A binder at this site has to satisfy two kinds of chemistry at once. The target, a NUDIX hydrolase from Pseudomonas, presents strands bearing leucine, methionine and tyrosine side chains, bordered by an aspartate and other polar groups. Covering the greasy part releases water, which is generally favorable, but any polar group covered along with it needs a new hydrogen-bond partner.

The target sequence is: MKLRATVICKRDGQVLYVRKPKSRWALPGGKIESGETPVQAAVRELSEETGLVNLDLLYLAAYEKDEVTHYVFMTQVPSSIEPSPQNEISACKWLASKNLGDLKASSATKTIVKSYALQG

The starting binder is a nanobody: EVQLVESGGRLVRTGGSLRLSCAASGFTISTYNMGWFRQAPGKEREVVAAISRSGRITWHADFVKGRFTISRDNAKNTVYLQMNSLKPEDTAVYYCAAIDSENVDPEDYYWGQGTQVTVSS

Predicted complex (target, then binder):
């Protein structure tokens, strides 16, 4: 069972996605490392992938698919703060939840967003 | 002793409104995320709404969105659930929970004893 922290970042009805070069879009997040709690991994991954820091996080639920457990968090990103691609991330983008069907993303990513972020 | 005590549950007609309260004693809720959960007979407990420590982030399940509103008053050490446009399917025992930001296992939450909400047709 692989454990991941996964973060839904919201702003103005939109959700933030990240991608590595030539990869599908995903929610910010990653593997929970030895000695980390899920929330600590969420904070670390947000910083490492998007440069976002000092955001309040709300834990929502665990989502399991294909022997991966996503601990799903939500946060609100103020309009005064802009995420930017960091480290292995080549791009960040905001996409309205209603346009999720147009996004080239994994079924896990789409299911998480549909389950927890479609309306707010 | 740490306690959460829900109140406000009662019998109401379809379309009615209720406000649930959850008062904490023995600790301050200001450093906890708070949630409302419900459990109907024969069903698993499900999350209804959640609110961050500061109150700035709220989340509501799709089945209650637009009808229920979670809020908190840290000065009164209390969390609320305003329930409008109630339906028979909202009938359940409602529980509040205090959730340490480090905990993701429901067994580690502080739980109240529940308050019964019954919505008649």
């Amino acid at each position: 069972m692989k454990l991941r922290a996964t973060v839904i970042c919201k702003r103005d009805g939109q959700v933030l996605y990240v991608r590595k070069p030539k990869s599908r879009w995903a929610l910010p997040g990653g593997k929970i490392e030895s000695g980390e709690t899920p929330v600590q991994a969420a904070v670390r991954e947000l910083s490492e992938e998007t440069g976002l820091v000092n955001l309040d996080l709300l834990y929502l639920a665990a989502y399991e698919k294909d022997e991966v457990t996503h601990y799903v968090f939500m946060t609100q990103v103020p309009s005064s703060i802009e995420p930017s691609p960091q480290n292995e991330i080549s791009a960040c983008k905001w996409l309205a939840s209603k346009n999720l069907g147009d996004l080239k993303a994994s079924s896990a990513t789409k299911t998480i967003v549909k389950s927890y972020a479609l309306q707010g | 002793e740490v306690q959460l005590v829900e109140s406000g549950g009662r019998l109401v007609r379809t379309g009615g409104s209720l406000r649930l309260s959850c008062a904490a004693s023995g600790f301050t809720i200001s450093t906890y995320n708070m949630g409302w959960f419900r459990q109907a007979p024969g069903k698993e407990r499900e999350v209804v709404a959640a609110i961050s420590r500061s109150g700035r982030i709220t989340w509501h399940a799709d089945f209650v969105k637009g009808r229920f509103t979670i809020s908190r008053d840290n000065a009164k050490n209390t969390v609320y659930l305003q329930m409008n446009s109630l339906k028979p399917e909202d009938t359940a025992v409602y529980y509040c929970a205090a959730i340490d930001s480090e905990n993701v296992d429901p067994e580690d939450y502080y739980w109240g004893q529940g308050t019964q909400v019954t919505v008649s047709s």

Every structure and outcome here is a computed prediction, and none has been tested at the bench. Residues are numbered sequentially along each chain, without an antibody numbering scheme. Each mutant carries replacements in the binder and is compared with the template, the best design so far.

W59->F, in the binder's CDR2 loop, leaves the predicted stability of the complex about unchanged. The tryptophan lies against target L60, M74 and Y116 and hydrogen bonds to the Y116 backbone. Phenylalanine keeps only the packing with L60 and Y116, and binder framework residue K65 parts from target Q119. A smaller ring seems sufficient, but the template keeps W59.

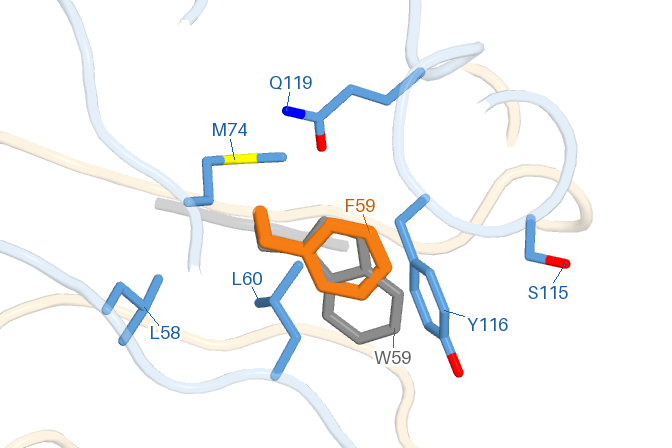
W59->F near target L60, M74 and Y116, with the old side chain in gray, the new one in orange and target residues in blue. These views use one predicted model apiece and draw its polar contacts as dashes; the description keeps to bonds found in a majority of the models.

E102->Y, in CDR3, makes the nanobody less likely to bind, by the model. Glutamate hydrogen bonds to target T37, whereas tyrosine rests against T37 and V39 without that bond. The added packing apparently does not repay the loss of a flexible polar group.

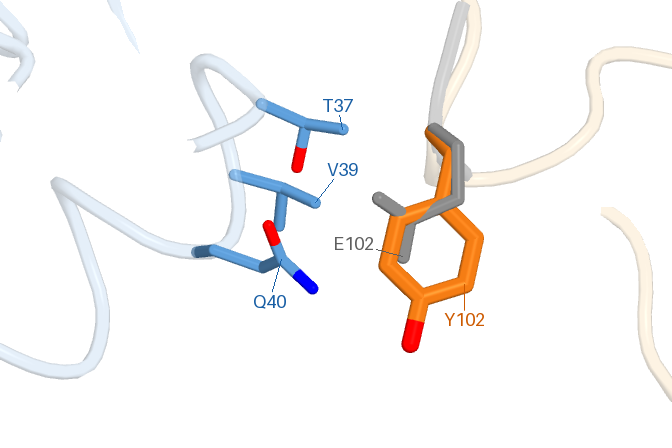
E102->Y beside target T37, V39 and Q40.

W59->D is predicted to destabilize the complex greatly. Aspartate still reaches target L60 and M74 and picks up L118, but it loses Y116 altogether, and binder K65 loses target Q119. Since phenylalanine gives up the backbone bond and the K65 contact harmlessly, the likelier cost is putting a charge in place of a ring among hydrophobic side chains.

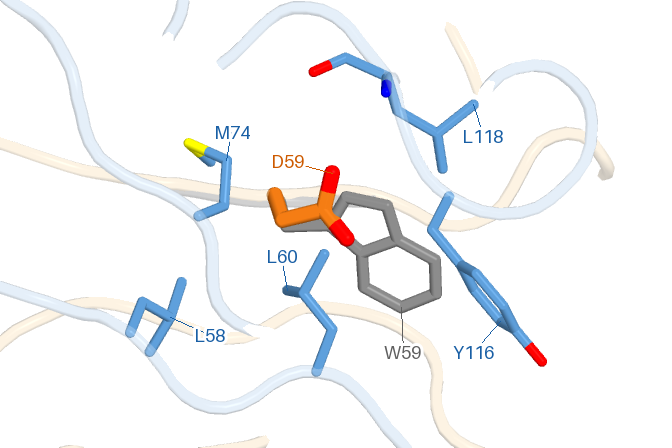
W59->D among target L60, M74, Y116 and L118.

With V104->K in CDR3, the model finds binding far less likely. Valine nestles against target P38, Y59 and Y71. Lysine retains only P38, and the hydrogen bond from binder E102 to target T37 goes too. The two tyrosines probably suit a compact nonpolar neighbor better than a long chain whose charged tip needs water.

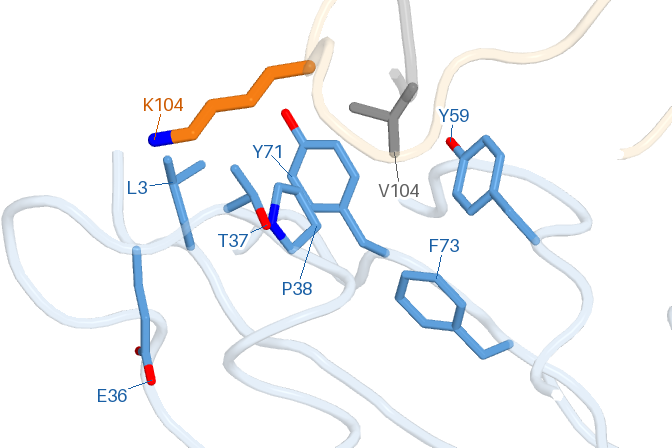
V104->K with target T37, P38, Y59 and Y71.

N33->Q + I57->T, in CDR1 and CDR2 respectively, is predicted to stabilize the complex. Glutamine, one methylene longer than asparagine, stays against target L58 and adds a hydrogen bond to the target Y59 backbone. Threonine also keeps L58, trades target T75 for Q76, and hydrogen bonds to target D56, which isoleucine only leans on. Either new bond could account for the gain. This mutant becomes the template.

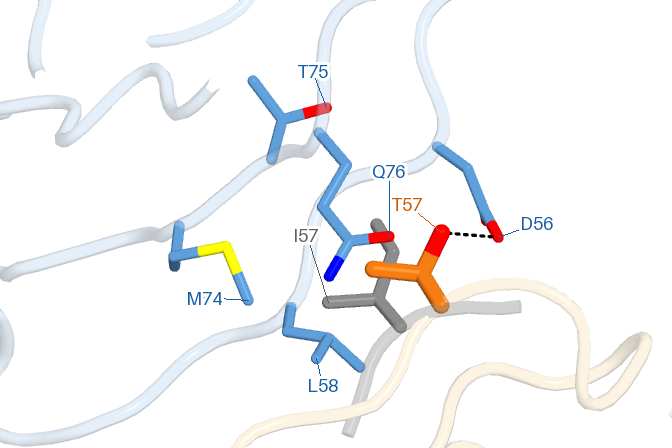
I57->T beside target D56, L58, T75 and Q76.

E102->L lowers the modelled likelihood of binding. In this template the glutamate hydrogen bonds to both target T37 and Q40, while leucine merely grazes T37. As with tyrosine, a largely hydrophobic side chain seems a poor match for this polar edge of the site.

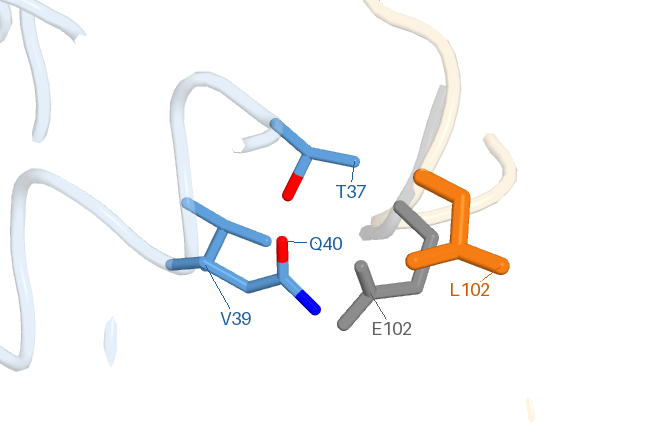
E102->L near target T37, V39 and Q40.

The mutant Q33->L + S52->K + S101->I, which alters all three CDRs, is far less likely to bind, by the model. In the template, Q33 bonds to the target Y59 backbone, S52 bonds to target D56, and S101 brushes target V39. The mutant cannot be placed reliably on the target, so its contacts are unknown. Losing those hydrogen bonds is a plausible cause, but no single replacement can be blamed.

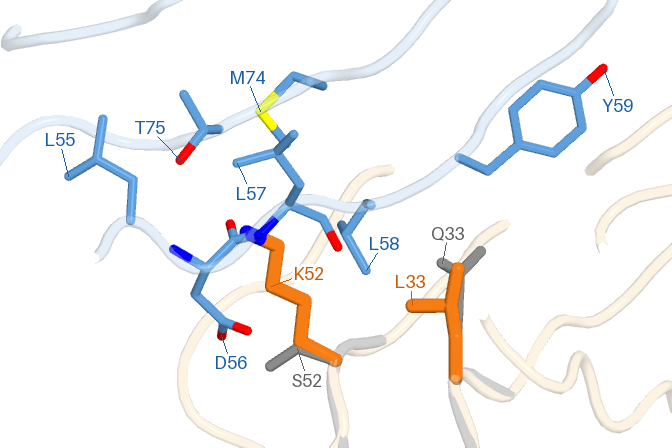
Q33->L and S52->K, laid onto the template's pose, near target D56, L58 and Y59.

W59->Y makes no appreciable difference to predicted binding. Tyrosine covers target L60, M74 and Y116 as tryptophan does, though the bond to the Y116 backbone disappears and binder V104 slips off target P38. Taken with phenylalanine and aspartate, this suggests that the aromatic ring matters more than the hydrogen bond. W59 stays.

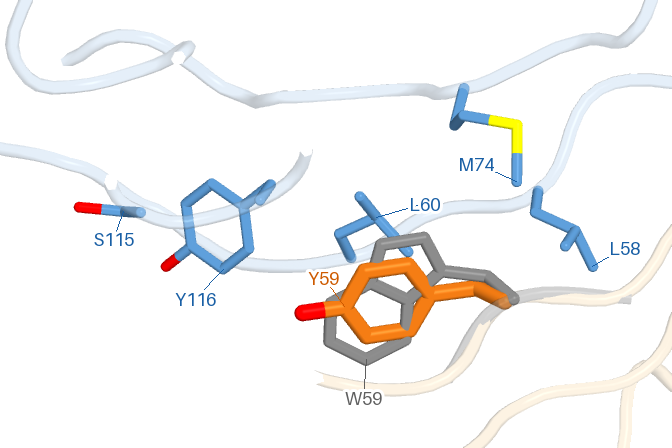
W59->Y against target L60, M74 and Y116.

S101->V, in CDR3, makes binding more likely, by the model. Valine, like serine, only skims target V39, so its own contacts do not explain the gain. Elsewhere binder E102 settles against V39, while binder T57 and V104 lose target Q76 and P38, respectively. The branched side chain may adjust how the loop sits. V101 enters the template.

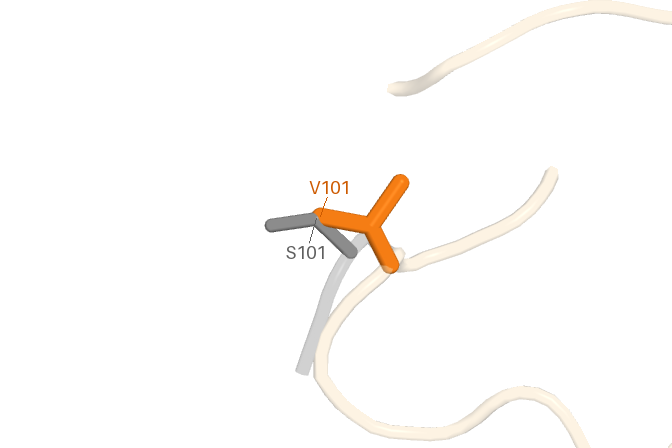
S101->V, with no target residue close enough to be drawn.

For Q33->I + A50->W, the prediction is a strongly destabilized complex. Isoleucine preserves glutamine's packing with target L58 and Y59, but its side chain cannot bond to the Y59 backbone. Tryptophan, in CDR2, meets L58 as alanine does. Target D56 gains a salt bridge from binder R53 and loses its hydrogen bond from binder T57. This mutant alone cannot separate the cost of lost bonds from that of added bulk.

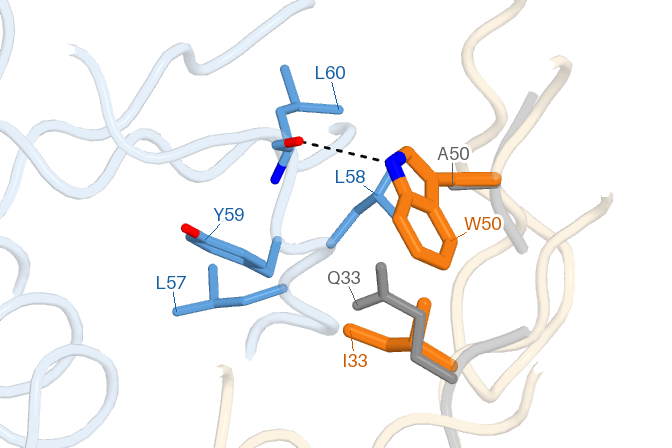
Q33->I and A50->W along target L57, L58, Y59 and L60.

D105->N is neutral for the modelled stability of the complex. Neither side chain at this CDR3 position makes lasting contact with the target, which is probably why removing the charge matters so little. The template is unchanged.

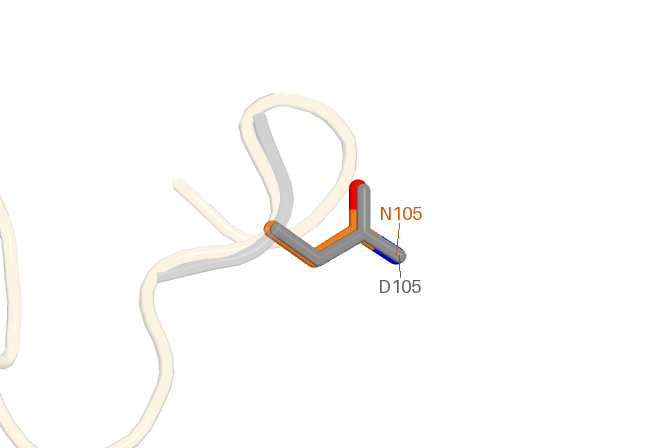
D105->N, with no target residue near enough to appear.

I51->V + T57->R, both in CDR2, is predicted to destabilize the complex. Binder position 51 has only a glancing contact with target L58 either way. Arginine lies along target D56, L58 and Q76, but forms neither threonine's hydrogen bond to D56 nor a salt bridge, and binder S54 loses its D56 bond as well. The thinner bonding around the aspartate is the likely cost, although the two replacements are not tested apart.

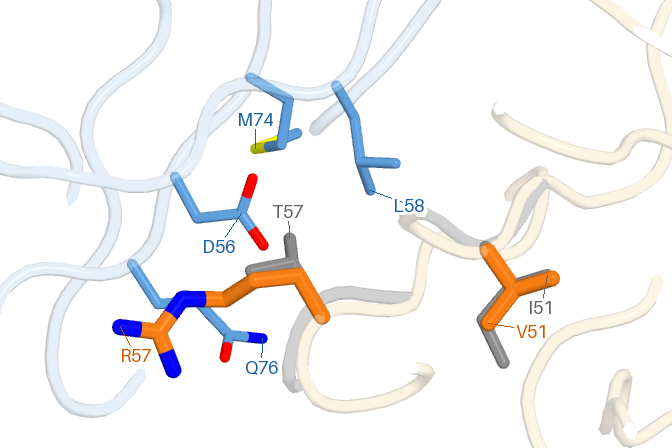
T57->R and I51->V near target D56, L58, M74 and Q76.

By the model, the CDR3 mutant V101->L + V104->P + Y109->K is less likely to bind. Leucine makes fuller contact with target V39 and reaches target Y59, and proline keeps valine's contacts with Y59 and Y71. Lysine gives up the faint touch that binder Y109 has on Y59. These contacts do not readily explain the decline, which might come from proline's constraint on the backbone or from the new charge.

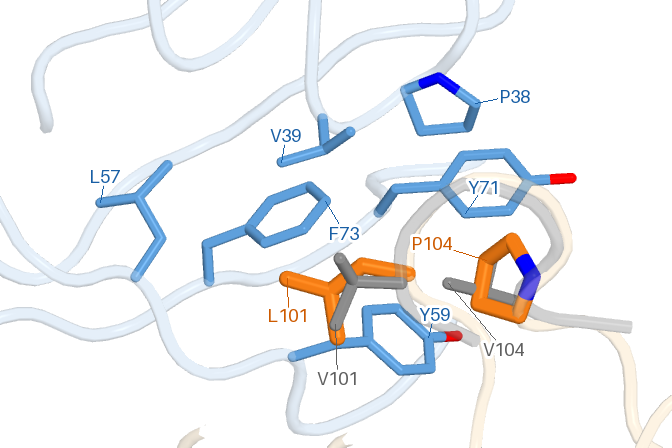
V104->P and V101->L among target V39, Y59 and Y71.

E102->R leaves the nanobody about as likely to bind as the template, by the model, and is not kept. Glutamate bonds to target T37 and rests on V39, whereas arginine hardly reaches either. Neither that bond nor the negative charge appears essential, then. Tyrosine and leucine may fare worse because this position prefers a flexible side chain that is comfortable in water.

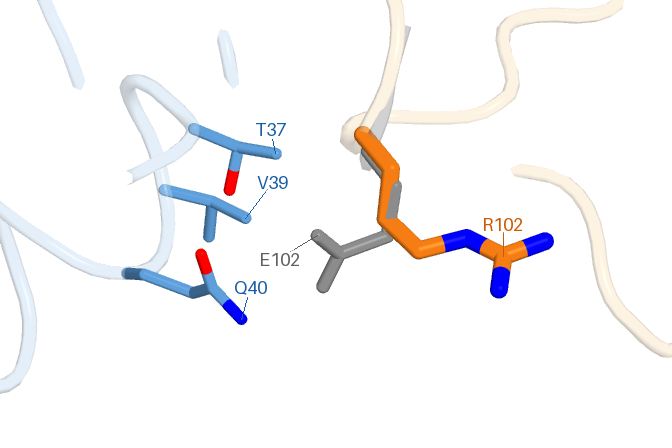
E102->R beside target T37, V39 and Q40.

A50->W on its own is predicted to stabilize the complex. Where alanine touches only target L58, tryptophan spans L58 and L60 and hydrogen bonds to the L60 backbone, pairing a broad nonpolar face with a donor for the strand. Binder I99 also comes against target Y59. This mutant becomes the template. It differs from Q33->I + A50->W only at position 33, so that earlier loss traces to the isoleucine, at least alongside W50.

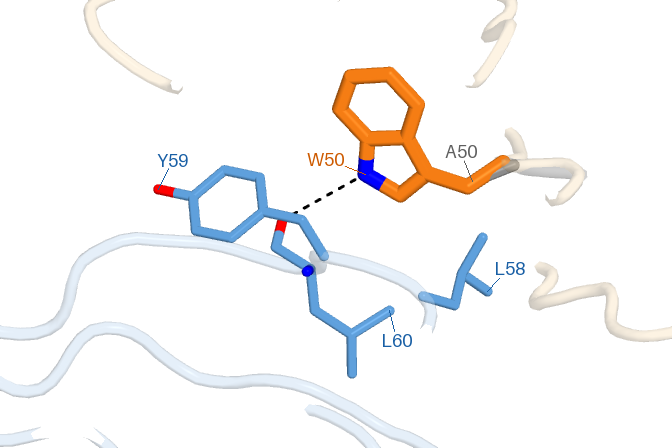
A50->W over target L58, Y59 and L60.

With T31->G + S54->T, predicted stability holds about level. Binder position 31, in CDR1, has no persistent target contact before or after. At position 54, in CDR2, threonine offers a hydroxyl just as serine does and keeps the hydrogen bond to target D56. Neither replacement is carried forward.

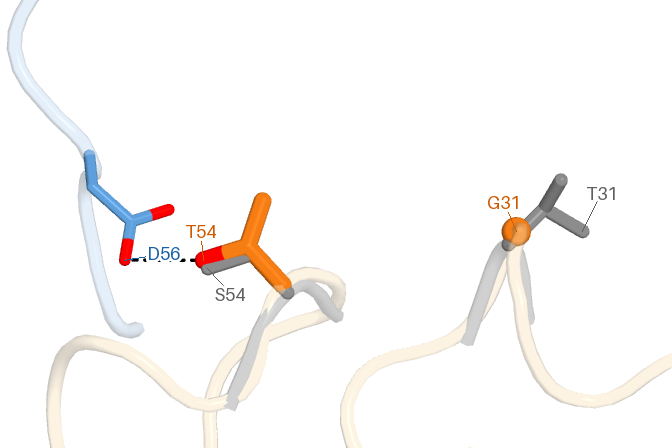
S54->T and T31->G, shown with target D56.

W50->A + R56->S + V101->L is more likely to bind, by the model. Returning to alanine gives up the contacts with target L60, but serine hydrogen bonds to target D56, where arginine only rests, and leucine extends across target V39, L57 and Y59. Binder R53 gains a salt bridge and a backbone hydrogen bond to D56, and binder S52 meets target L58. In exchange, binder T57 loses its D56 bond, and binder K65 and I99 leave target Q119 and Y59, respectively.

Since tryptophan helps when introduced alone, the gain plausibly comes from S56, L101 or the way all three fit together. The three replacements pass into the template.

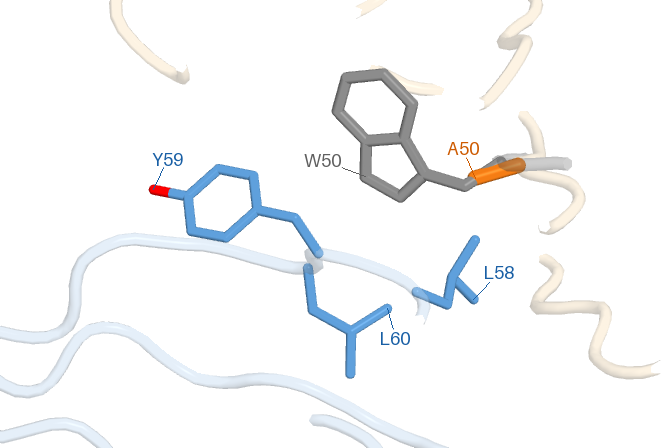
W50->A next to target L58, Y59 and L60.

S54->T + E102->N + D105->N neither stabilizes nor destabilizes the predicted complex to any clear degree. Threonine keeps serine's side-chain and backbone bonds to target D56 and adds some packing there, while binder T57 gains a bond to the D56 backbone. N102 holds target T37 but not Q40, and position 105 still has no steady partner. These polar exchanges seem to preserve the chemistry that matters, and the template stands.

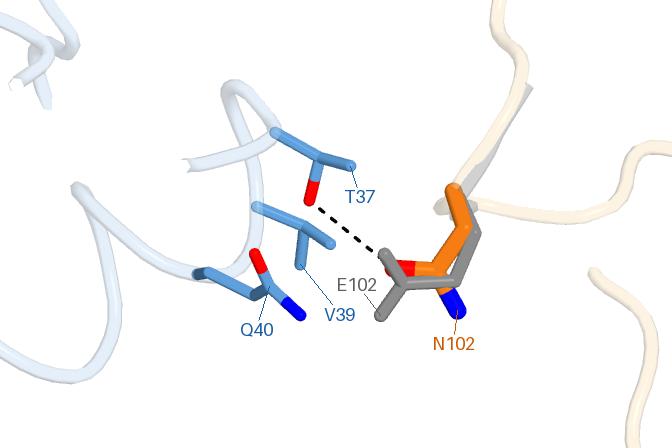
E102->N near target T37, V39 and Q40.

The best design overall is the one produced by W50->A + R56->S + V101->L. Its net difference from the starting nanobody is N33->Q + R56->S + I57->T + S101->L. By the model it is far more likely to bind than the start, and its interface is predicted with confidence.

Its sequence is: EVQLVESGGRLVRTGGSLRLSCAASGFTISTYQMGWFRQAPGKEREVVAAISRSGSTTWHADFVKGRFTISRDNAKNTVYLQMNSLKPEDTAVYYCAAIDLENVDPEDYYWGQGTQVTVSS

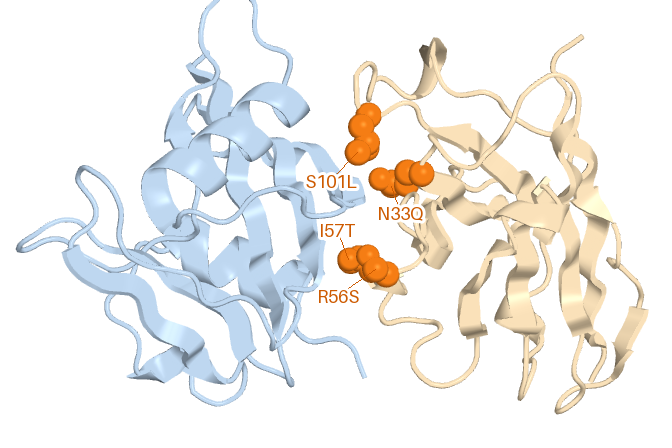
The whole final complex, with the target in pale blue, the binder in pale orange and side chains that differ from the start as orange spheres.

For this target, the predictions favor a binder that covers the hydrophobic strands while supplying hydrogen bonds to their backbone and to target D56. Small hydroxyl side chains at binder positions 52, 54 and 56 surround that aspartate, with R53 adding a salt bridge and T57 lying against target L58 and bonding to the Q76 backbone. Glutamine is favored at binder position 33, where it both packs and reaches the target Y59 backbone. Position 50 can hold alanine or tryptophan, depending on its company.

The favored nonpolar contacts come from an aromatic ring at binder position 59 against target L60 and Y116, an aliphatic side chain at 101 near target V39, and valine at 104 against target Y59 and Y71. Binder position 102 does best with a flexible polar residue, of either charge or none, while 31 and 105 tolerate the replacements tried. The predictions argue most strongly against aspartate at 59, lysine at 104 and an aliphatic residue in place of Q33. They also disfavor leucine or tyrosine at 102 and, less certainly because other replacements accompany them, long basic side chains at 52 or 57, however attractive the nearby aspartate makes those look.